# Shaping an antibody Fv against a fungal EXPN protein

An aspartate, lying where a strand gives way to a glycine-rich loop, marks this site on a non-catalytic module family EXPN protein from Agaricomycetes. Further loops and short helices surround it.

Target sequence: MRLLVQLFALATLFTMTAAQNHTGTLFTFDPGLGACGFTNTSDQSVASVSQTFFSAFPGATENPNDNPICTHTLTITFHNTSVTAQIVDVCPGCPDFNVGLSPSAFTKFAPISQGIVNNVTWVVN

Starting Fv: VH: QVQLVQSGAEVKKPGESVKVSCKASGYGFLISFLHWVRQAPGQGLEWMGWIYPASGETQYNEKFKGRVTITADKSTSTAYMELSSLRSEDTAVYYCARFRYYEAYWGQGTTVTVSS VL: DIQMTQSPSSLSASVGDRVTITCKASQNIKSWLAWYQQKPGKAPKLLISSATTLQSGVPSRFSGSGSGTDFTLTISSLQPEDFATYFCQQLNNLPFTFGQGTKVEIK

In silico complex, binder last:
Amino acid sequence: MRLLVQLFALATLFTMTAAQNHTGTLFTFDPGLGACGFTNTSDQSVASVSQTFFSAFPGATENPNDNPICTHTLTITFHNTSVTAQIVDVCPGCPDFNVGLSPSAFTKFAPISQGIVNNVTWVVN
Amino acid sequence: QVQLVQSGAEVKKPGESVKVSCKASGYGFLISFLHWVRQAPGQGLEWMGWIYPASGETQYNEKFKGRVTITADKSTSTAYMELSSLRSEDTAVYYCARFRYYEAYWGQGTTVTVSS
Amino acid sequence: DIQMTQSPSSLSASVGDRVTITCKASQNIKSWLAWYQQKPGKAPKLLISSATTLQSGVPSRFSGSGSGTDFTLTISSLQPEDFATYFCQQLNNLPFTFGQGTKVEIK
């Protein structure tokens, strides 16, 4: 009983600690109809991930609309600023840990004309 | 509405370079990847590379790396593809394209003929 | 690189026929496949995205099926305007790659 409870608690802590920060390039993107099947606009706080990251997400299916990642948000941190956004889309051909934000969310970090921010950290919530 | 309007046909000699333009409108040019694809006569399509215009970041198909340069002019919403050291097998129609998960938009194509 | 193999390379069919074109990927591409129609002198036109999603304005006689490595484009009742070349494209990995094309001729 006590050993099984500790193994259960350790497995729970391990899964929580396995949810680690990713490091990559933040880009801004023009939302629309995305891989999750939602239609979004530039004034909504929404995010995109690489197709490799999307396809590798636990429970991912062949139908992108049914990917469990589509019910998650992600939080991007750069210096003292953090932004949380709903994951809605995929960036075809992007590096694995590049992450996108809609313009309204991206401008918390940089002007649209800059287009990217290098070395951000982010986590799926 | 999304439009990609390319420059006109080019006739070149082997060893020369060609620079094709693609003017974009109707979408956020700076914040969308723009791709270049070519099609030799009677052949399939071949992806050449992409640019993210806001940063100027590019990725190239290794087949063309060293001969292709993709650039963008932010102020005119225009992308360029330059292919150097032209050979007869570079004769093709060159397209710019915008690929999204559920959408694709193509320029009208630019015919480049390489002949001696 | 992911190789995309289409079959047949060409076919002839009559108006009203059911036409089937297949595309095989050299590795699993999930549903990251698009189908295009291309008429002579024109840019490719997107018909099907994500293996099965019919584009707005594309006639319902076009459908796509498959996932993983084996994909099919079907034209349920061929029309005269369907004379064209058809390509698949994988968007799973760079470089993006295309099938060699299938030329559909109407007799």

All structures and binding changes described here were computed, not measured. Numbering runs sequentially along each chain. Antibody residues carry the label VH or VL, and unlabelled residues belong to the target. Each trial was compared with the parent, the best design up to that point.

## Trial 1: VH G28N

VH G28, in CDR-H1, hydrogen-bonded through its backbone to the target's aspartate, D30. Asparagine was predicted to boost binding, and this design became the parent. The new residue only grazed D30, and the salt bridge from VH R98 to D30 disappeared, so the contacts did not explain the gain.

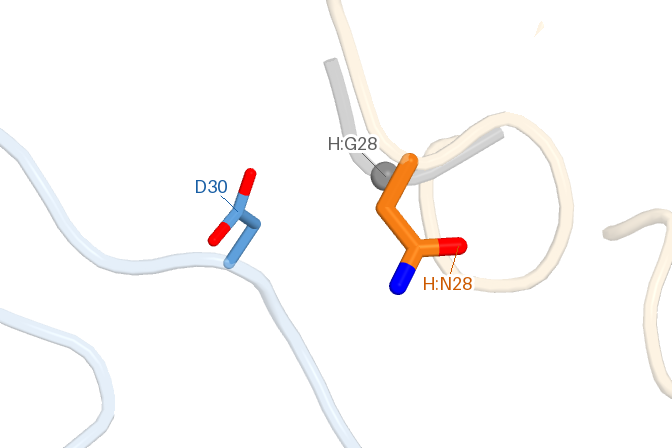
VH G28N beside D30, with the old residue in gray, the new one in orange and the target in blue. Here and below, any dashes link polar atoms that lie close in one sampled model; the text follows the consensus of the predictions, so the two can differ.

## Trial 2: VH I31V

VH I31, in CDR-H1, packed against T28, F29 and D30. With valine, predicted affinity was far lower, and the parent was kept. Only the packing against T28 survived, suggesting that a side chain one carbon shorter could not span this surface.

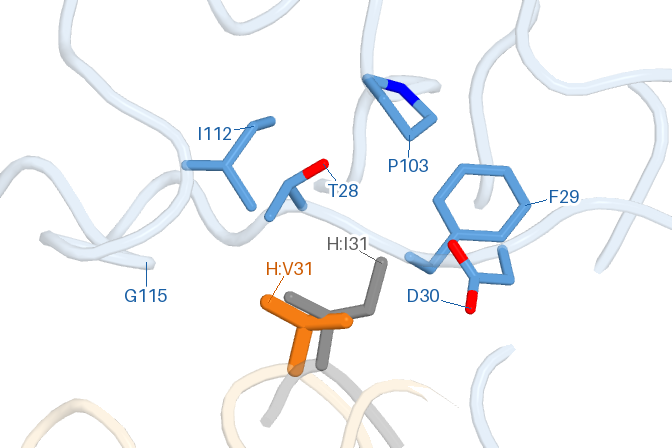
VH I31V with T28, F29, D30, P103 and I112.

## Trial 3: VL W32L

VL W32, in CDR-L1, rested on Q51 and V90. Leucine left predicted affinity essentially unchanged and was not adopted. It still touched Q51 but not V90. VL N92 lost its backbone hydrogen bond to Q51, while VH Y102 gained a bond to the A35 backbone, perhaps offsetting the losses.

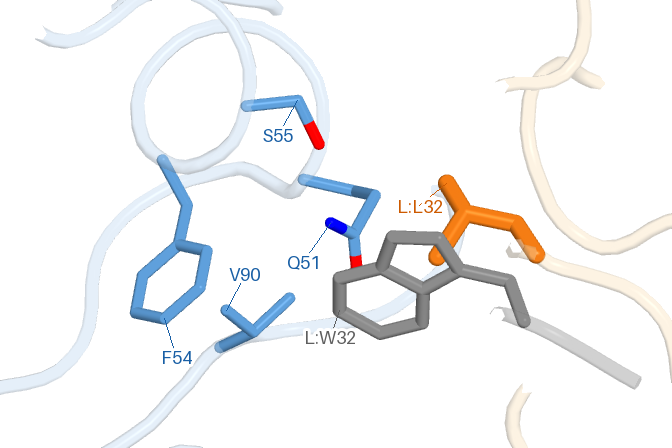
VL W32L with Q51, F54, S55 and V90.

## Trial 4: VL L94Q

VL L94, in CDR-L3, lay against G93. Glutamine was expected to reduce affinity and was discarded. It hardly reached G93, although VH R100 gained a hydrogen bond to the P31 backbone. A polar amide may have been a poorer cover for the glycine than leucine.

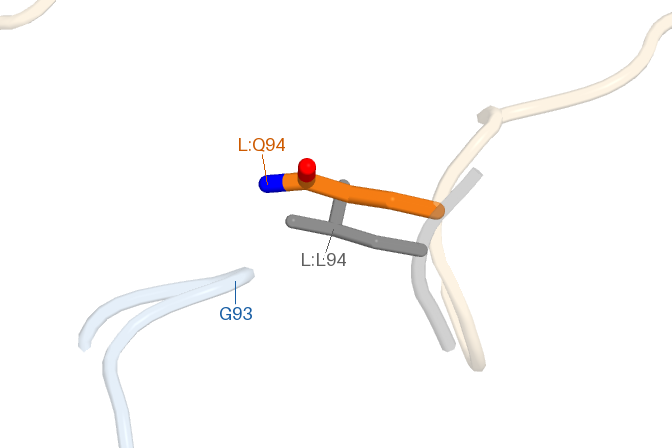
VL L94Q beside G93.

## Trial 5: VH S55A, VL W32L and VL N92L

VH S55 in CDR-H2 packed against I116, VL W32 against Q51 and V90, and VL N92 in CDR-L3 made a backbone hydrogen bond to Q51. Together the substitutions were predicted to stabilize the complex, and all three entered the parent.

VH A55 stayed on I116 and VL L32 on Q51, which VL L92 only brushed. VH N28 now packed against D30, and the VH R98 salt bridge returned. Alanine plausibly suited the nonpolar I116, but no single substitution could be credited, and VL W32L alone had been neutral.

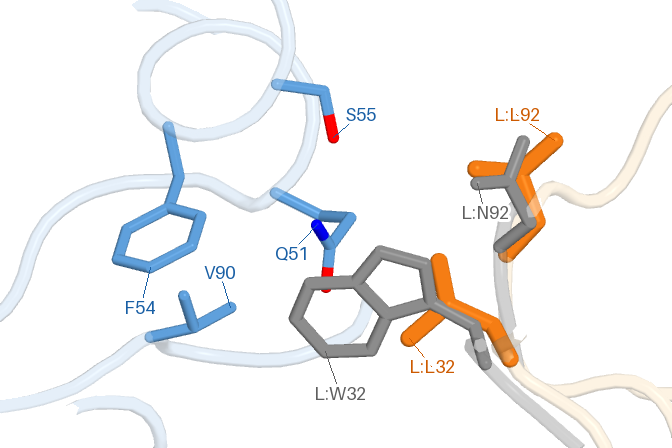
VL W32L and VL N92L with Q51, F54, S55 and V90.

## Trial 6: VH R100N

VH R100, in CDR-H3, hydrogen-bonded to the D30 backbone. Asparagine was predicted to diminish binding sharply, so arginine stayed. The shorter, neutral side chain made no lasting contact, and both the VH R98 salt bridge and the VH N28 packing at D30 vanished. New hydrogen bonds from VH Y101 and VH Y102 apparently could not make up for this loosening around the aspartate.

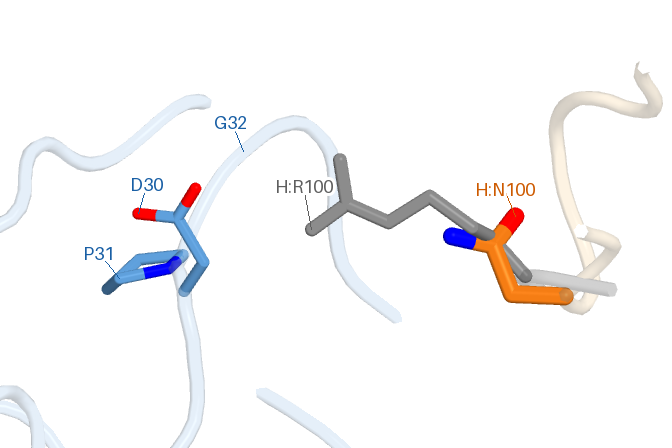
VH R100N with D30, P31 and G32.

## Trial 7: VL S31R

VL S31, in CDR-L1, was in marginal contact with E62. Predicted affinity was about the same with arginine, and the parent stood. Arginine packed against E62 and N63 and hydrogen-bonded to the E62 backbone. The cost of immobilizing a long, flexible side chain may have cancelled these gains.

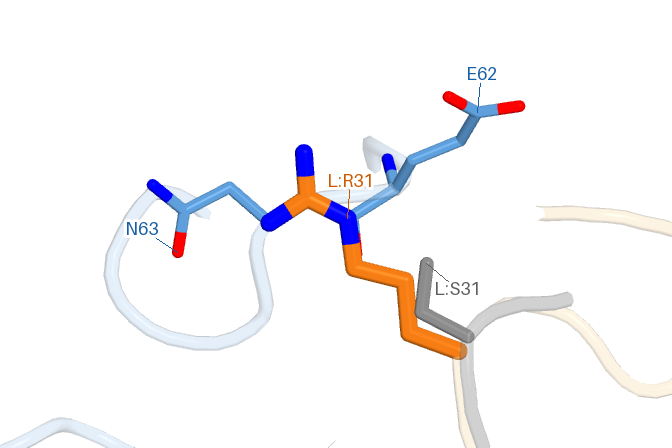
VL S31R with E62 and N63.

## Trial 8: VH Y52T

VH Y52, in CDR-H2, packed against G115 and I116 and hydrogen-bonded to the backbones of T28 and G115. Threonine was predicted to destabilize the complex and was not retained. It had no persistent contact with the target, probably because it lacked the reach to replace either the ring or its hydroxyl.

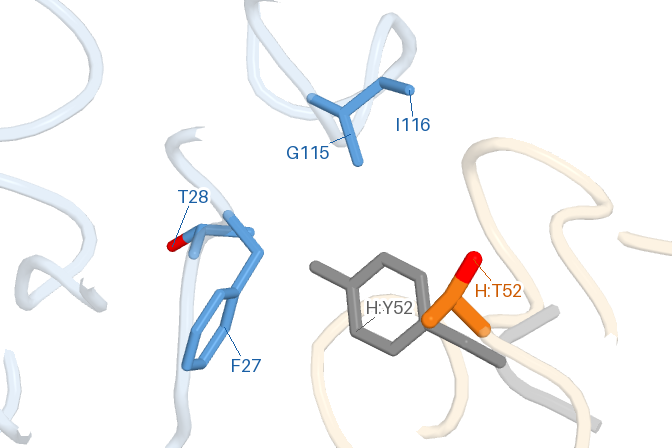
VH Y52T with F27, T28, G115 and I116.

## Trial 9: VH I31M

VH I31 again lay across T28, F29 and D30. Methionine lowered predicted affinity, leaving the parent in place. It kept those contacts and extended to P103 and I112, but the VH R98 salt bridge was lost. Taken with valine, this suggested that isoleucine's combination of length and branching mattered more than reach alone.

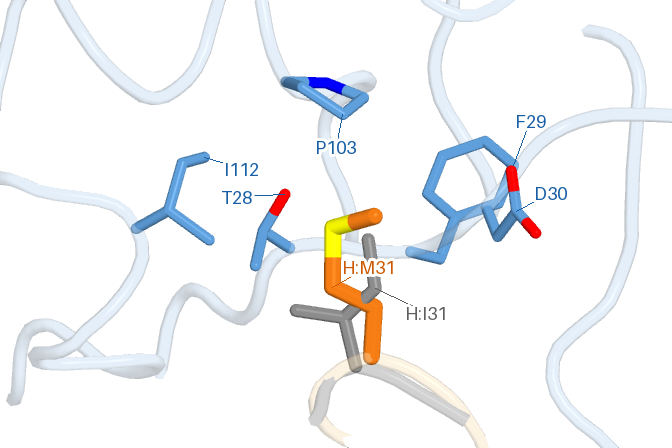
VH I31M with T28, F29, D30, P103 and I112.

## Trial 10: VL K30Y

VL K30, in CDR-L1, merely skimmed S55 and E62. Tyrosine was expected to enhance affinity and was carried forward. It packed against the helical residues Q51, T52 and S55, where a flat ring probably offered a firmer surface than a mobile lysine. The interface also shifted elsewhere: VL L32 and VL L91 met P92, VH F33 moved from C91 and C94 to F27, and VL L94 drew away from G93.

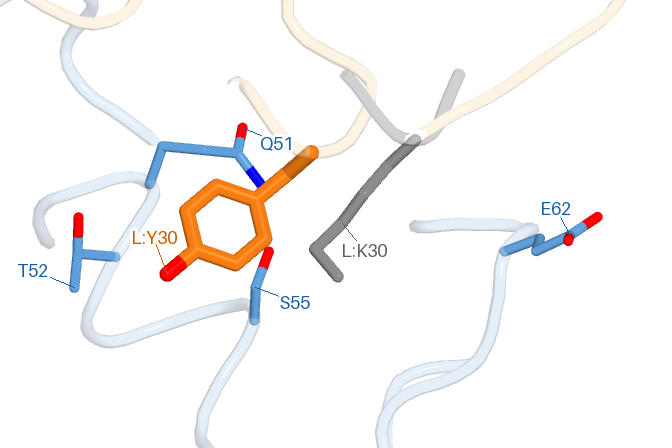
VL K30Y with Q51, T52, S55 and E62.

## Trial 11: VH I31K, VH R100Q and VH Y102R

VH I31 packed against T28, F29, D30 and P103, and VH R100 bonded to the D30 backbone. VH Y102, in CDR-H3, covered L33, G34 and A35, hydrogen-bonding to N65 and the A35 backbone. The combination was predicted to destabilize the complex severely and was dropped.

VH R102 preserved the tyrosine's contacts and added a bond to the G34 backbone. However, VH K31 exchanged D30 for I112, and VH Q100 lost the backbone bond. Weakened contact with D30 was a plausible cause, consistent with earlier trials, though the three effects could not be separated.

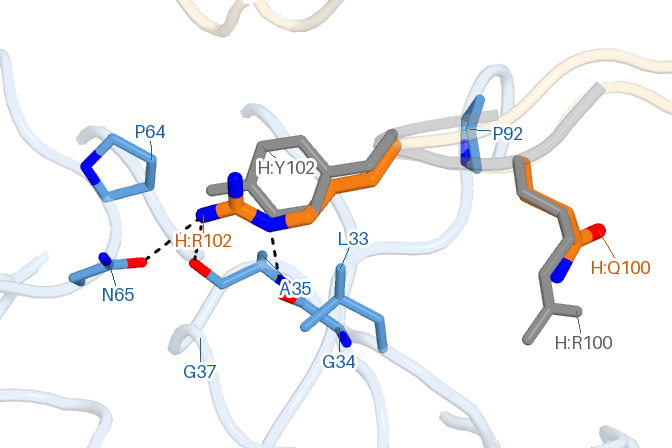
VH Y102R and VH R100Q with L33, G34, A35, P64, N65 and P92.

## Trial 12: VH Y52F, VH R98D and VL L94E

VH Y52 held its hydrogen bonds to the T28 and G115 backbones, VH R98 in CDR-H3 paired with D30, and VL L94 scarcely touched G93. Predicted affinity was lower for the triple substitution, which was set aside.

VH F52 packed against T28, G115 and I116 but had no hydroxyl for bonding. VH D98 lost contact, VH R100 traded its backbone bond for a salt bridge to D30, and VL E94 remained peripheral. The missing hydroxyl or the added negative charge could each have contributed.

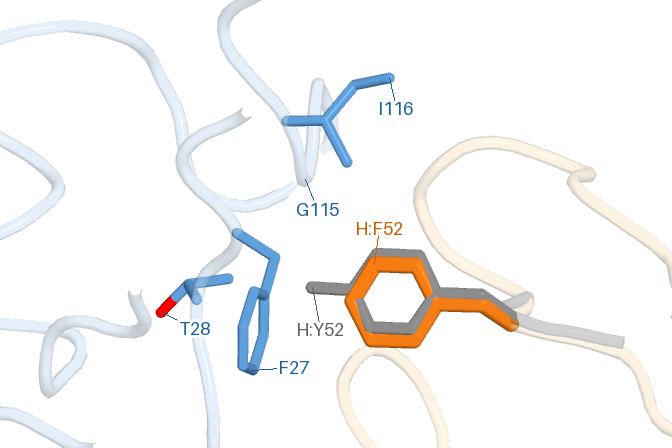
VH Y52F with F27, T28, G115 and I116.

## Trial 13: VH W50S

VH W50, in CDR-H2, lightly touched P92 and G93. Serine was predicted to leave binding much as it was, and the parent kept its tryptophan. The small side chain made no sustained contact, implying that the large ring had contributed little to the interface.

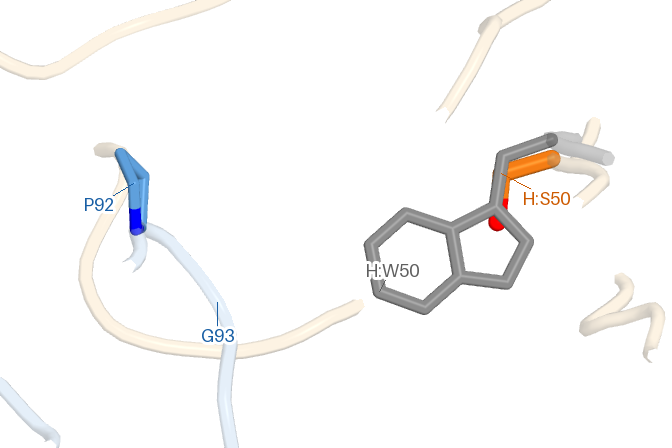
VH W50S with P92 and G93.

## Trial 14: VL L32W

VL L32 packed against Q51 and P92. Restoring tryptophan was expected to reduce affinity, so leucine remained. The ring contacted Q51, F54 and V90 and hydrogen-bonded to S55, but VH Y102 lost its hold on A35 and VH N28 its backbone bond to D30. Since the two residues had been interchangeable in trial 3, the bulkier one may have fitted less well once VL Y30 and VL L92 were present.

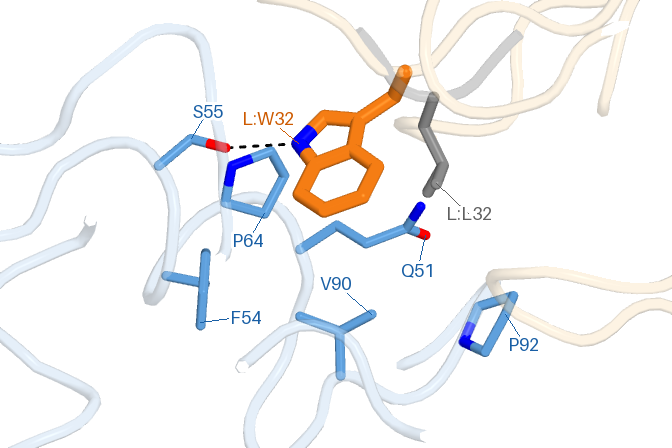
VL L32W with Q51, F54, S55, P64, V90 and P92.

## Trial 15: VH A54H

VH A54, in CDR-H2, just reached the stretch from I112 to G115. Histidine was predicted to diminish binding greatly and was rejected. It packed against I112, S113 and G115 and bonded to the I112 and S113 backbones. Meanwhile VH E57 left I116, VL Y30 left Q51 and VL L32 left P92, suggesting that the larger side chain had displaced the Fv.

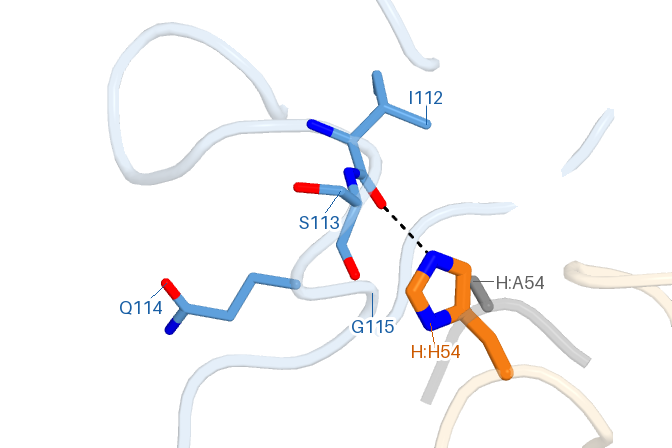
VH A54H with I112, S113, Q114 and G115.

## The resulting design

The best design came from trial 10 and carried VH G28N, VH S55A, VL K30Y, VL W32L and VL N92L. Its interface was modelled with confidence, and its predicted affinity was far higher than that of the starting Fv.

Final Fv: VH: QVQLVQSGAEVKKPGESVKVSCKASGYNFLISFLHWVRQAPGQGLEWMGWIYPAAGETQYNEKFKGRVTITADKSTSTAYMELSSLRSEDTAVYYCARFRYYEAYWGQGTTVTVSS VL: DIQMTQSPSSLSASVGDRVTITCKASQNIYSLLAWYQQKPGKAPKLLISSATTLQSGVPSRFSGSGSGTDFTLTISSLQPEDFATYFCQQLLNLPFTFGQGTKVEIK

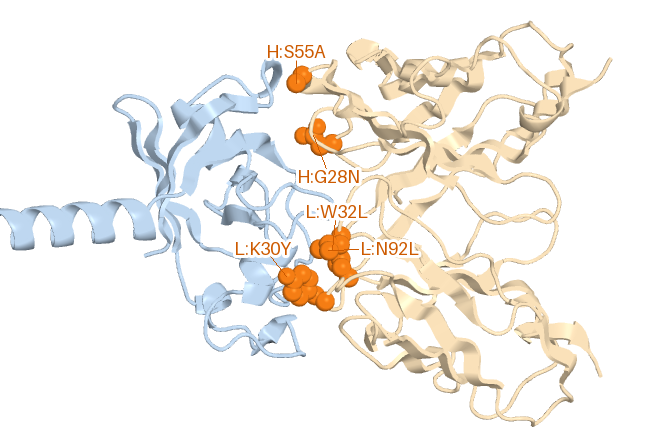
The final complex, with the target in pale blue, the Fv in pale orange and the substituted side chains as orange spheres.

## What the target asks of a binder

Around T28 to D30, the predictions favored isoleucine at VH 31, the long, basic arginine at VH 100 and asparagine over glycine at VH 28. VH R98 supplied a salt bridge, although one improvement occurred without it. At VH 52 they favored tyrosine, with a ring for G115 and I116 and a hydroxyl for the target backbone. VH Y101 and VH Y102 covered the region around A35, but neither was tested alone.

On the VL side, the predictions favored tyrosine at VL 30 against the Q51 helix and, in that setting, leucine at VL 32. Leucine was also preferred to glutamine at VL 94. VH 50 and VL 31 tolerated the substitutions tried.

The changes to avoid, by these predictions, were shortening VH 31, VH 52 or VH 100, and placing a bulky residue at VH 54. Extra contacts were no guarantee of higher predicted affinity, especially when established ones were lost elsewhere.